# An antibody Fv against a GntR repressor

The target was GntR, the probable transcriptional repressor of the D-xylose utilization operon in *Paenarthrobacter nicotinovorans*. The site in question was a largely helical surface, where charged side chains lay among small hydrophobic ones.

Target sequence: MDATSKRLTRTTVASQVRDFIVMEIAQGRLPLGAPVREMEIAAQLGTSQTPVREAFRELAALGLLESRIHVGTRVRQLAEKDLVEAVPIRSALEGIAGRLAANNYHKHAEEVRGSFEAMKEVAEGGDRRVFAAASTTFHRSVVRAAENASLLRAWNALGIEVMTILAMASSDIPLDDAAESHRPIVDALEAGDPELAEHALTHHVAAYLPATAHSNGGVDAAVQAS

Starting Fv, heavy and light variable domains: VH: EVQLVESGGGLVQPGGSLKLSCAASGFTFSGYAMNWVRQAPGKGLEWVARIRSKANSYATYYADSVKDRFTISRDDSKNTAYLQMNNLKTEDTAVYYCARNPYFYLSHFDYWGQGTLVTVSS VL: QTVVTQEPSLTVSPGGTVTLTCGSSTGAVTEGYYPNWVQQKPGQAPRGLIGDTYNKHSGTPARFSGSLLGGKAALTLSGVQPEDEAEYYCLLYYGGAWVFGGGTKLTVL

Here is the predicted structure of the unmutated complex.
């Protein structure tokens, strides 16, 4: 038998460029709508333009950068309101997913538990971008366990990885604490408790969003107030 | 190791003012909500105030009993939360604890300081 | 006026099982109240045991568990040890504010 599967790792240069740009956006040093130039980034980071161009392409696919004829590449004008509007939708979709997944967990347990354990392992490495991808993979495994193709399509349209990247870049919370915060979801699914799973996912999603997406009246606070 | 250390307590007359500090270490302070909780002598715990992280726009919340008299604040560059107490009353006499929420928002009160005593009497 | 209600005191033998409850004057307690449980021993600062209804903090012994039971939050100790003698507070979230219960004094005889 050949070697076991390699741990998922990326080439460090393009990933480092991507993470740098995300951090500059999250910290406000690279404002929304600001131009971003390949040569300037390459010079700043002491690298060639090839990994920078790859990072730009990846960030454009994630919706953080955009290129327009006669304007060039710039940070997309993602309105704070667009992120805030997505919070209750994501919370509702993942809540429903948890409820349905609790009834199907036995068929998906290896994938869900495996993605949770992978997230904990990635947290030890300290790379927030890698953690955001692992967190997204975990949430996708729960949505997939719901066995509802329409739900999965709706969830995929929300740009969850982008939201997670921005939240992690704008927060100093330790990654091991962030990973451990997903344990209530796994515990609820393993108990086969649909109401508990719905609750765990709804509250987790509301707590995980970027600062601009959070409000004093988050999903659960609004429900309590009613 | 997570540590929360309160200071600034003491004796004050009714109508007076005090400012409490909660110095934090051993964790990334800026990512956590911070709370003040008090315990009058021989009594139970009473939640006083909460301030959320920068990620949550530093939103503040107060118990009705202290609203308009107390102000919670934080300085993330100093890893410190504060409680400004004005127009103090004898019923404000208590040990004041600070406590953190360990997960982004509302999940837990896991670590507490040792408390600082505030005595309001003539 | 919101009131959070706990048993004033309970007694349990070492090795026994006891359940503490936490009710709200506003109605049945759900997970949306974010039930938390805090332990305080005489002369000591409080320490968190359980948050968000079920979630144990680091260092909380396995014999502690949180649940919802009969419209109340519940803390169950299975296999109680003498060092569990303490006061136990629950607290519930009301859309911006936390409210503590009066506390339950647990005596281990």

All structures and effects on binding came from computational prediction, not measurement. Numbering runs sequentially along each chain, without an antibody scheme, and binder residues are marked heavy or light. Each mutant was made from the template, the best design up to that point. The first template was the starting Fv, which could not be placed reliably on the target.

## Heavy position 104 and the surrounding loops

The first mutant combined heavy F104K in CDR-H3, light G32S in CDR-L1 and light D52S in CDR-L2, and was predicted to bind as poorly as the template. Neither had a dependable pose, so there were no contacts to compare.

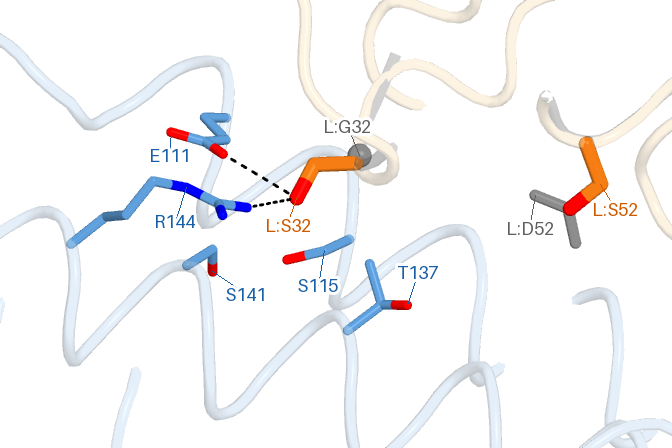
Light G32S and D52S are overlaid near target E111, T137 and R144, with old side chains in gray, new ones in orange and target residues in blue. Dashes in these pictures mark polar contacts in a single prediction; the discussion ignores those that don't recur across predictions.

Pairing heavy F104K with light Y54W left predicted binding as weak as before. A positive charge in CDR-H3 and a larger ring in CDR-L2 did not settle the Fv on a site.

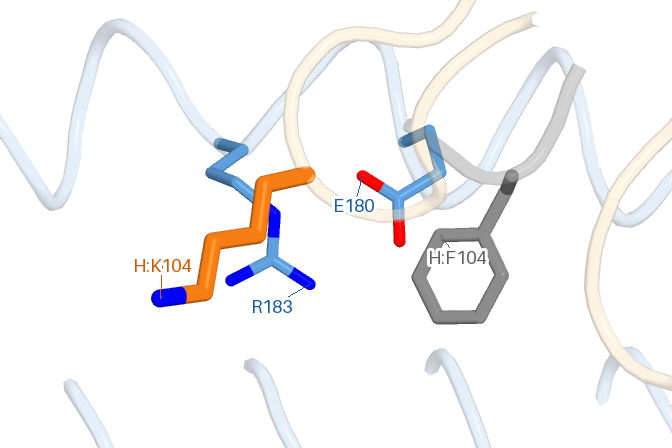
Heavy F104K is shown with target E180 and R183, the old binder laid onto the new pose.

The mutant carrying heavy F104K and S107Y was expected to bind just as poorly as the template. CDR-H3 lost one aromatic ring and gained another, and the placement remained uncertain.

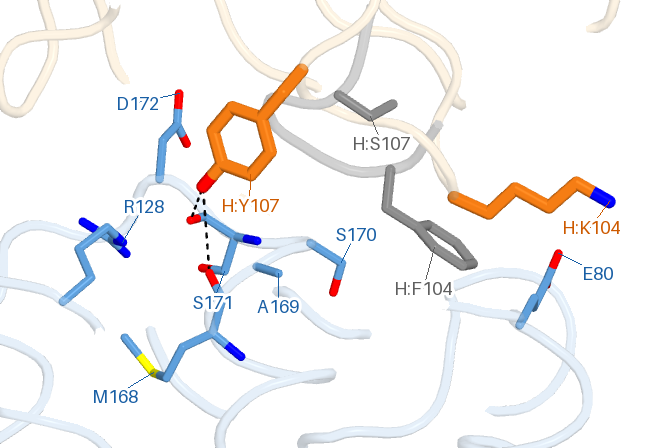
Heavy S107Y and F104K are overlaid near target E80, R128 and M168 through D172.

Introduced alone, heavy F104I was a neutral change for predicted binding. A branched hydrophobic side chain defined the interface no better than the ring had.

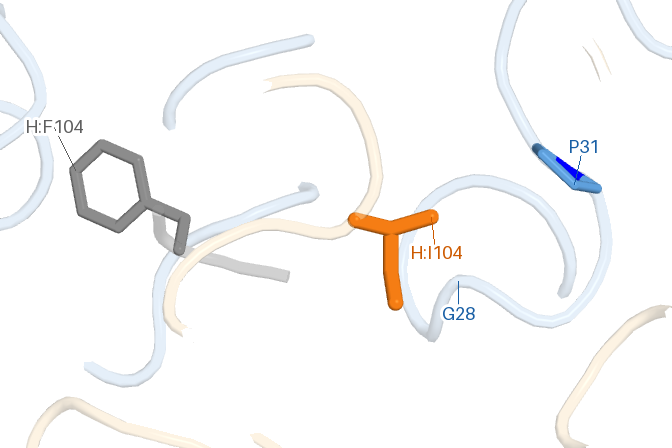
Heavy F104I is overlaid beside target G28 and P31.

With heavy F104K and the CDR-L3 swap light Y94H, binding was likely to be comparably poor. Again no trustworthy contacts emerged, and the starting Fv remained the template.

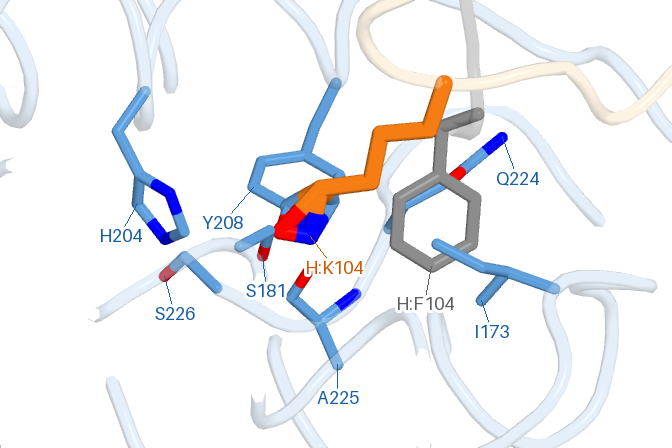
Heavy F104K appears with target residues including I173, H204 and Y208.

## CDR-L1, CDR-L2 and their heavy-chain partners

The mutant with light G32S and D52H was predicted to bind better. The Fv now took a definite position. Light S32 lay against target E111 and hydrogen-bonded to it, while light H52 rested on target A133 and hydrogen-bonded to T137. Serine offers a carboxylate a hydroxyl that glycine lacks, and histidine removed a negative charge facing a glutamate-rich site. Either could have helped, and both entered the template.

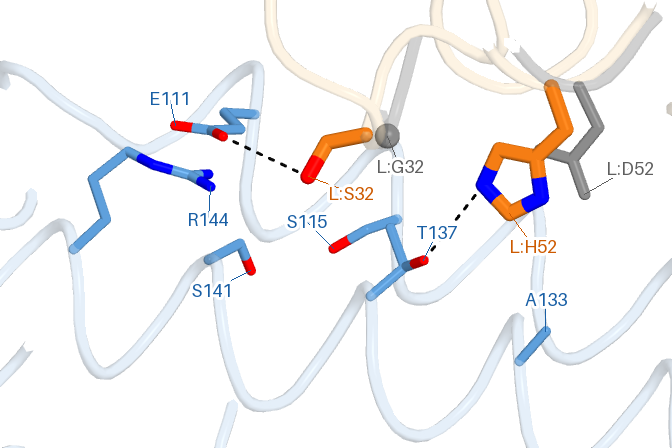
Light G32S and D52H are overlaid near target E111, A133 and T137.

Heavy F104G, together with the reversions light S32G and H52D, weakened predicted binding. Heavy F104 had lain against target D127 and V130. With that ring gone, along with the side chains that bonded to target E111 and T137, the Fv had no reliable placement.

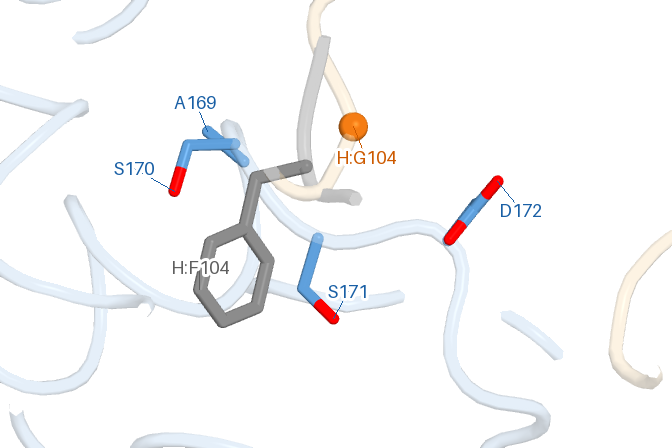
Heavy F104G is overlaid near target A169 through D172.

The mutant bearing heavy F104N with light Y34M and Y93I was expected to bind less avidly than the template. Both tyrosines had covered target A118, and light Y93 had hydrogen-bonded to target E121. An alanine leaves room for broad rings to approach a helix, so their loss may explain why the pose became uncertain, though the heavy swap could also have contributed.

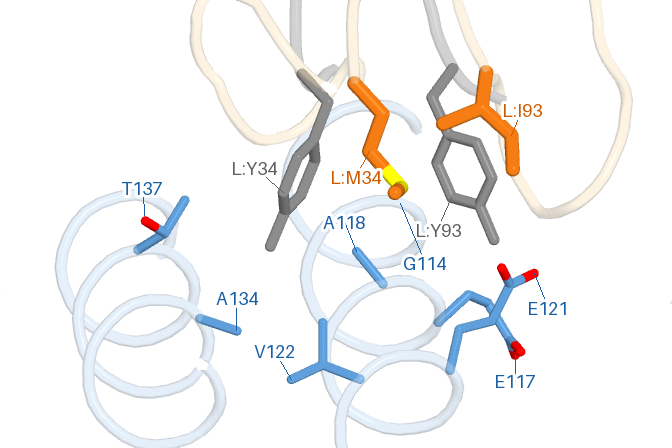
Light Y93I and Y34M appear with target A118, E121 and T137.

Introduced together, heavy F104K, light E31D and light H52D were a setback for predicted binding. Light E31 had touched target T137 and formed salt bridges with R140 and R144, and light H52 had also engaged target T137. The mutant, with a shorter acid at one light position and a restored acid at the other, could not be placed with confidence.

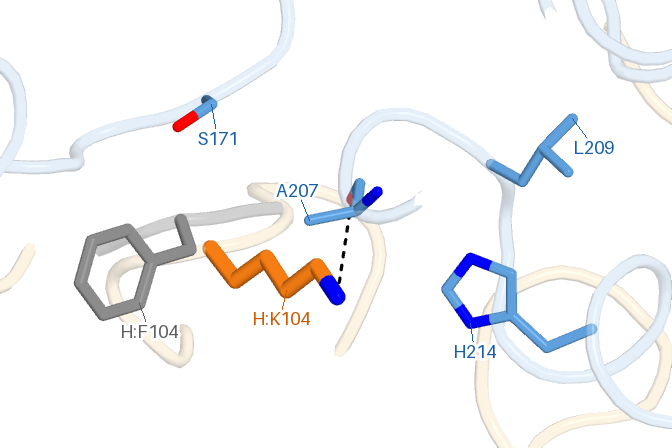
Heavy F104K is overlaid near target S171, A207, L209 and H214.

With heavy R50K, N56Y and F104T, binding was likely to be poorer. In CDR-H2, heavy R50 had formed a salt bridge with target E121, and heavy N56 a hydrogen bond with target E124. No dependable pose remained. Lysine lacks arginine's broad hydrogen-bonding group and tyrosine is much bulkier than asparagine, but no single swap could be blamed.

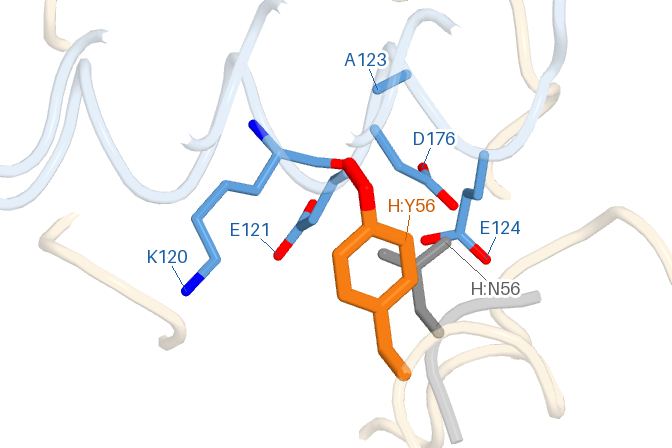
Heavy N56Y is overlaid near target K120, E121 and E124.

The mutant with heavy F104K, light S32G and light H52N was predicted to bind worse. It gave up the hydroxyl that had met target E111 and the rings that had met target V130 and A133, and its position became uncertain. The template still differed from the start only by light S32 and H52.

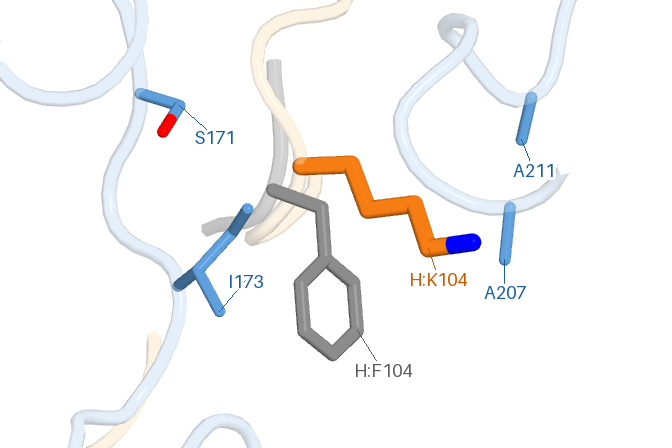
Heavy F104K is overlaid near target S171, I173, A207 and A211.

Combining heavy F104K, light E31D and light H52S strengthened predicted binding, and all three swaps were carried forward. Light D31 kept the salt bridges to target R140 and R144 and added a hydrogen bond to T137. Heavy K104 only grazed target D127 and V130, and light S52 had no lasting partner. The pose shifted, bringing heavy R52 into a salt bridge with target E117, light S32 into a hydrogen bond with target R144, and light Y34 against target T137.

Two earlier mutants helped separate these swaps. The one with heavy F104K, light E31D and light H52D differed only at light 52, so serine was favored over aspartate there, perhaps because it avoided an ill-placed charge. The very first mutant differed only in retaining light E31, so the shorter acid mattered too, possibly by drawing CDR-L1 closer to the target.

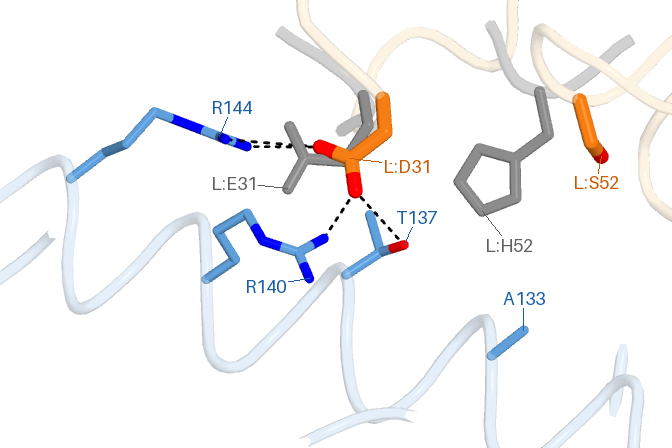
Light E31D and H52S appear with target A133, T137, R140 and R144.

The mutant carrying light T26K, Y34L, Y93T and Y94N was expected to bind far less avidly than the template. Light T26 had brushed target E110, and the tyrosines had between them covered target E110, A118 and T137 and hydrogen-bonded to E121. Removing so much aromatic surface plausibly cost the Fv its defined pose, although the swaps were not tested separately.

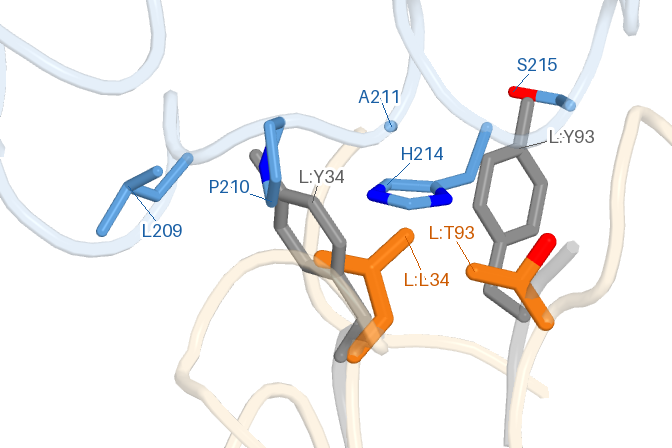
Light Y34L and Y93T are overlaid near target L209, P210 and H214.

Introduced as a pair, heavy N101V and light S52D were a large setback for predicted binding. Heavy N101, in CDR-H3, had only skimmed target E121, and light S52 had no persistent contact, so lost contacts hardly explained why the pose became unreliable. The result fitted the earlier penalty for aspartate at light 52, though the valine may have shared the blame.

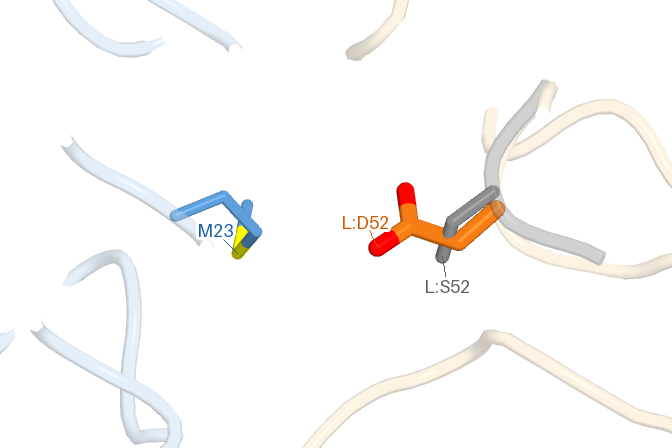
Light S52D is overlaid beside target M23.

## CDR-H3 and the rim of the interface

With heavy N101I, Y105D, L106F, S107L and H108Y, binding was likely to be better, and this mutant became the template. Heavy L106 had lain against target A118, E121 and V122. Now heavy F106 met target M23, while heavy L107 covered target V122, which the serine had not reached.

Heavy D105 lost the tyrosine's hydrogen bond to target Q27 and only grazed V130, and heavy I101 and Y108 had no steady partners. Elsewhere, light T26 gained a hydrogen bond to target E110, and light Y93 settled against target E121. Better matching of hydrophobic side chains may have outweighed the losses, but the credit belonged to the set.

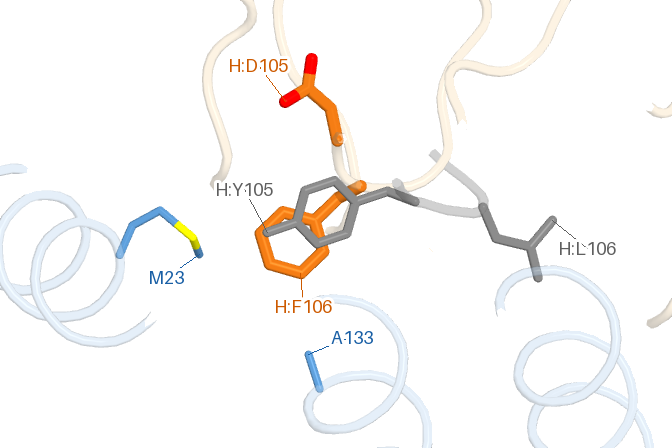
Heavy L106F and Y105D are overlaid near target M23 and A133.

The mutant with heavy A55K, heavy L107F and light K56R was predicted to bind better, and all three swaps were kept. Heavy K55 reached from CDR-H2 to form a salt bridge with target D176, where alanine had made no lasting contact. Heavy F107 spread over target E121 as well as V122. Light R56, in CDR-L2, brushed target F20, Q44 and L45, which the lysine had not engaged. Longer reach and broader packing were both plausible contributors.

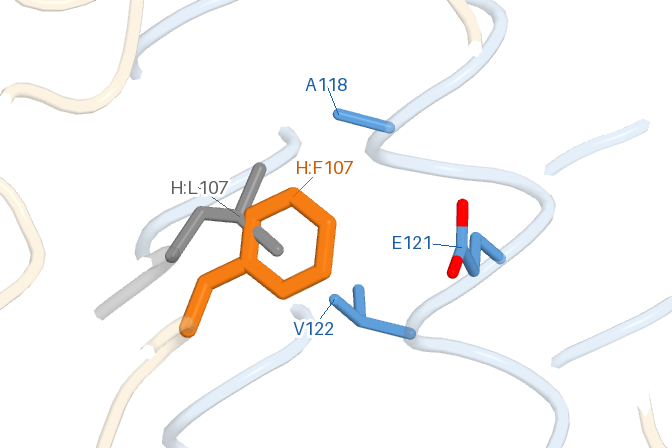
Heavy L107F appears with target A118, E121 and V122.

Heavy G31N and F107L left predicted binding about as it was, and the template stood. Heavy position 31, in CDR-H1, had no regular partner with either residue. Heavy L107 only skimmed target V122, but heavy K55 gained a hydrogen bond to the backbone of target E124, and heavy F106 met target A118. These adjustments may have compensated, suggesting that the ring at heavy 107 was not essential.

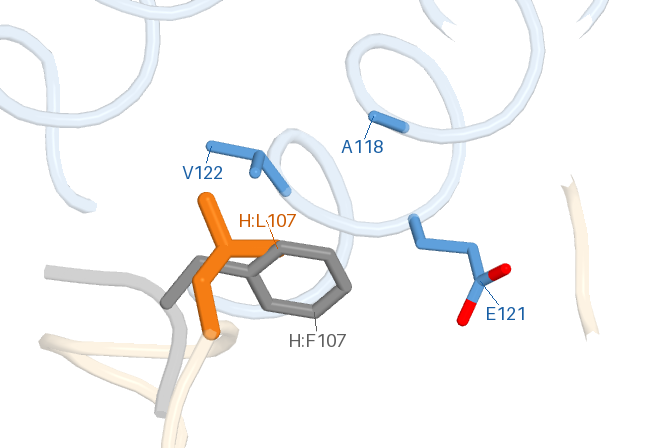
Heavy F107L appears with target A118, E121 and V122.

The heavy Y108H mutant was expected to bind slightly more avidly than the template, and the swap was retained. Neither the tyrosine nor the restored histidine held a steady contact with the target, so contacts did not explain this small gain.

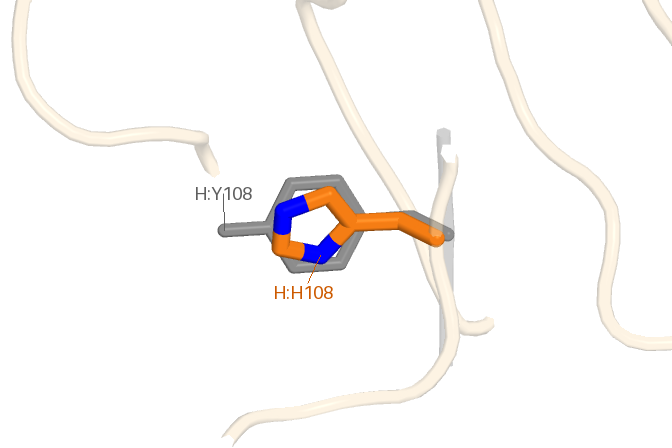
Heavy Y108H is shown with no target residue close enough to be drawn.

## The interface as a whole

That last mutant was the best design overall, with a confidently modelled interface and far better predicted binding than the start. It carried heavy A55K, N101I, F104K, Y105D, L106F and S107F, together with light E31D, G32S, D52S and K56R.

Final Fv: VH: EVQLVESGGGLVQPGGSLKLSCAASGFTFSGYAMNWVRQAPGKGLEWVARIRSKKNSYATYYADSVKDRFTISRDDSKNTAYLQMNNLKTEDTAVYYCARIPYKDFFHFDYWGQGTLVTVSS VL: QTVVTQEPSLTVSPGGTVTLTCGSSTGAVTDSYYPNWVQQKPGQAPRGLIGSTYNRHSGTPARFSGSLLGGKAALTLSGVQPEDEAEYYCLLYYGGAWVFGGGTKLTVL

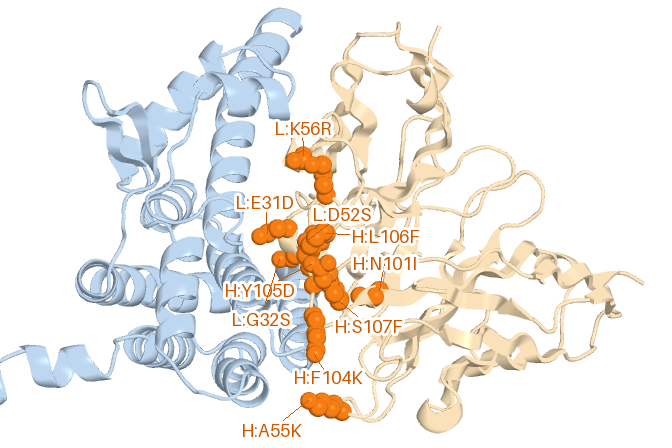
The final complex is shown with the target in pale blue, the binder in pale orange and the side chains that differ from the start as orange spheres.

The predictions favored a polar CDR-L1 fitted closely to the target's charges. Light D31 supplied a short acid for target T137, R140 and R144, while light T30 and S32 offered small hydroxyl side chains beside target E111 and R144. The heavy chain answered the target's glutamates with positive charges and hydrogen bonds: heavy R50 paired with target E121, heavy R52 with target E117, and heavy S53, N56 and Y103 with target E124.

They also favored broad side chains over the helical surface. Light Y34 and Y93 covered target A118, light T26, Y33 and Y94 met target E110, and a large hydrophobic residue at heavy 107, phenylalanine or leucine, faced target V122. At the edge, light Y54 lay on target D19 and M23, light N55 bonded to target R29, and the light framework added packing, though the worth of these contacts was not isolated. The salt bridge from heavy K55 was not among the final contacts.

The clearest things to avoid were aspartate at light 52, where a neutral serine served without any steady contact, and, alongside that serine, the longer glutamate at light 31. Combinations that removed light S32, stripped the light-chain tyrosines or replaced heavy R50 and N56 were also predicted to bind worse, although those warnings applied to groups of swaps and not to any one alone.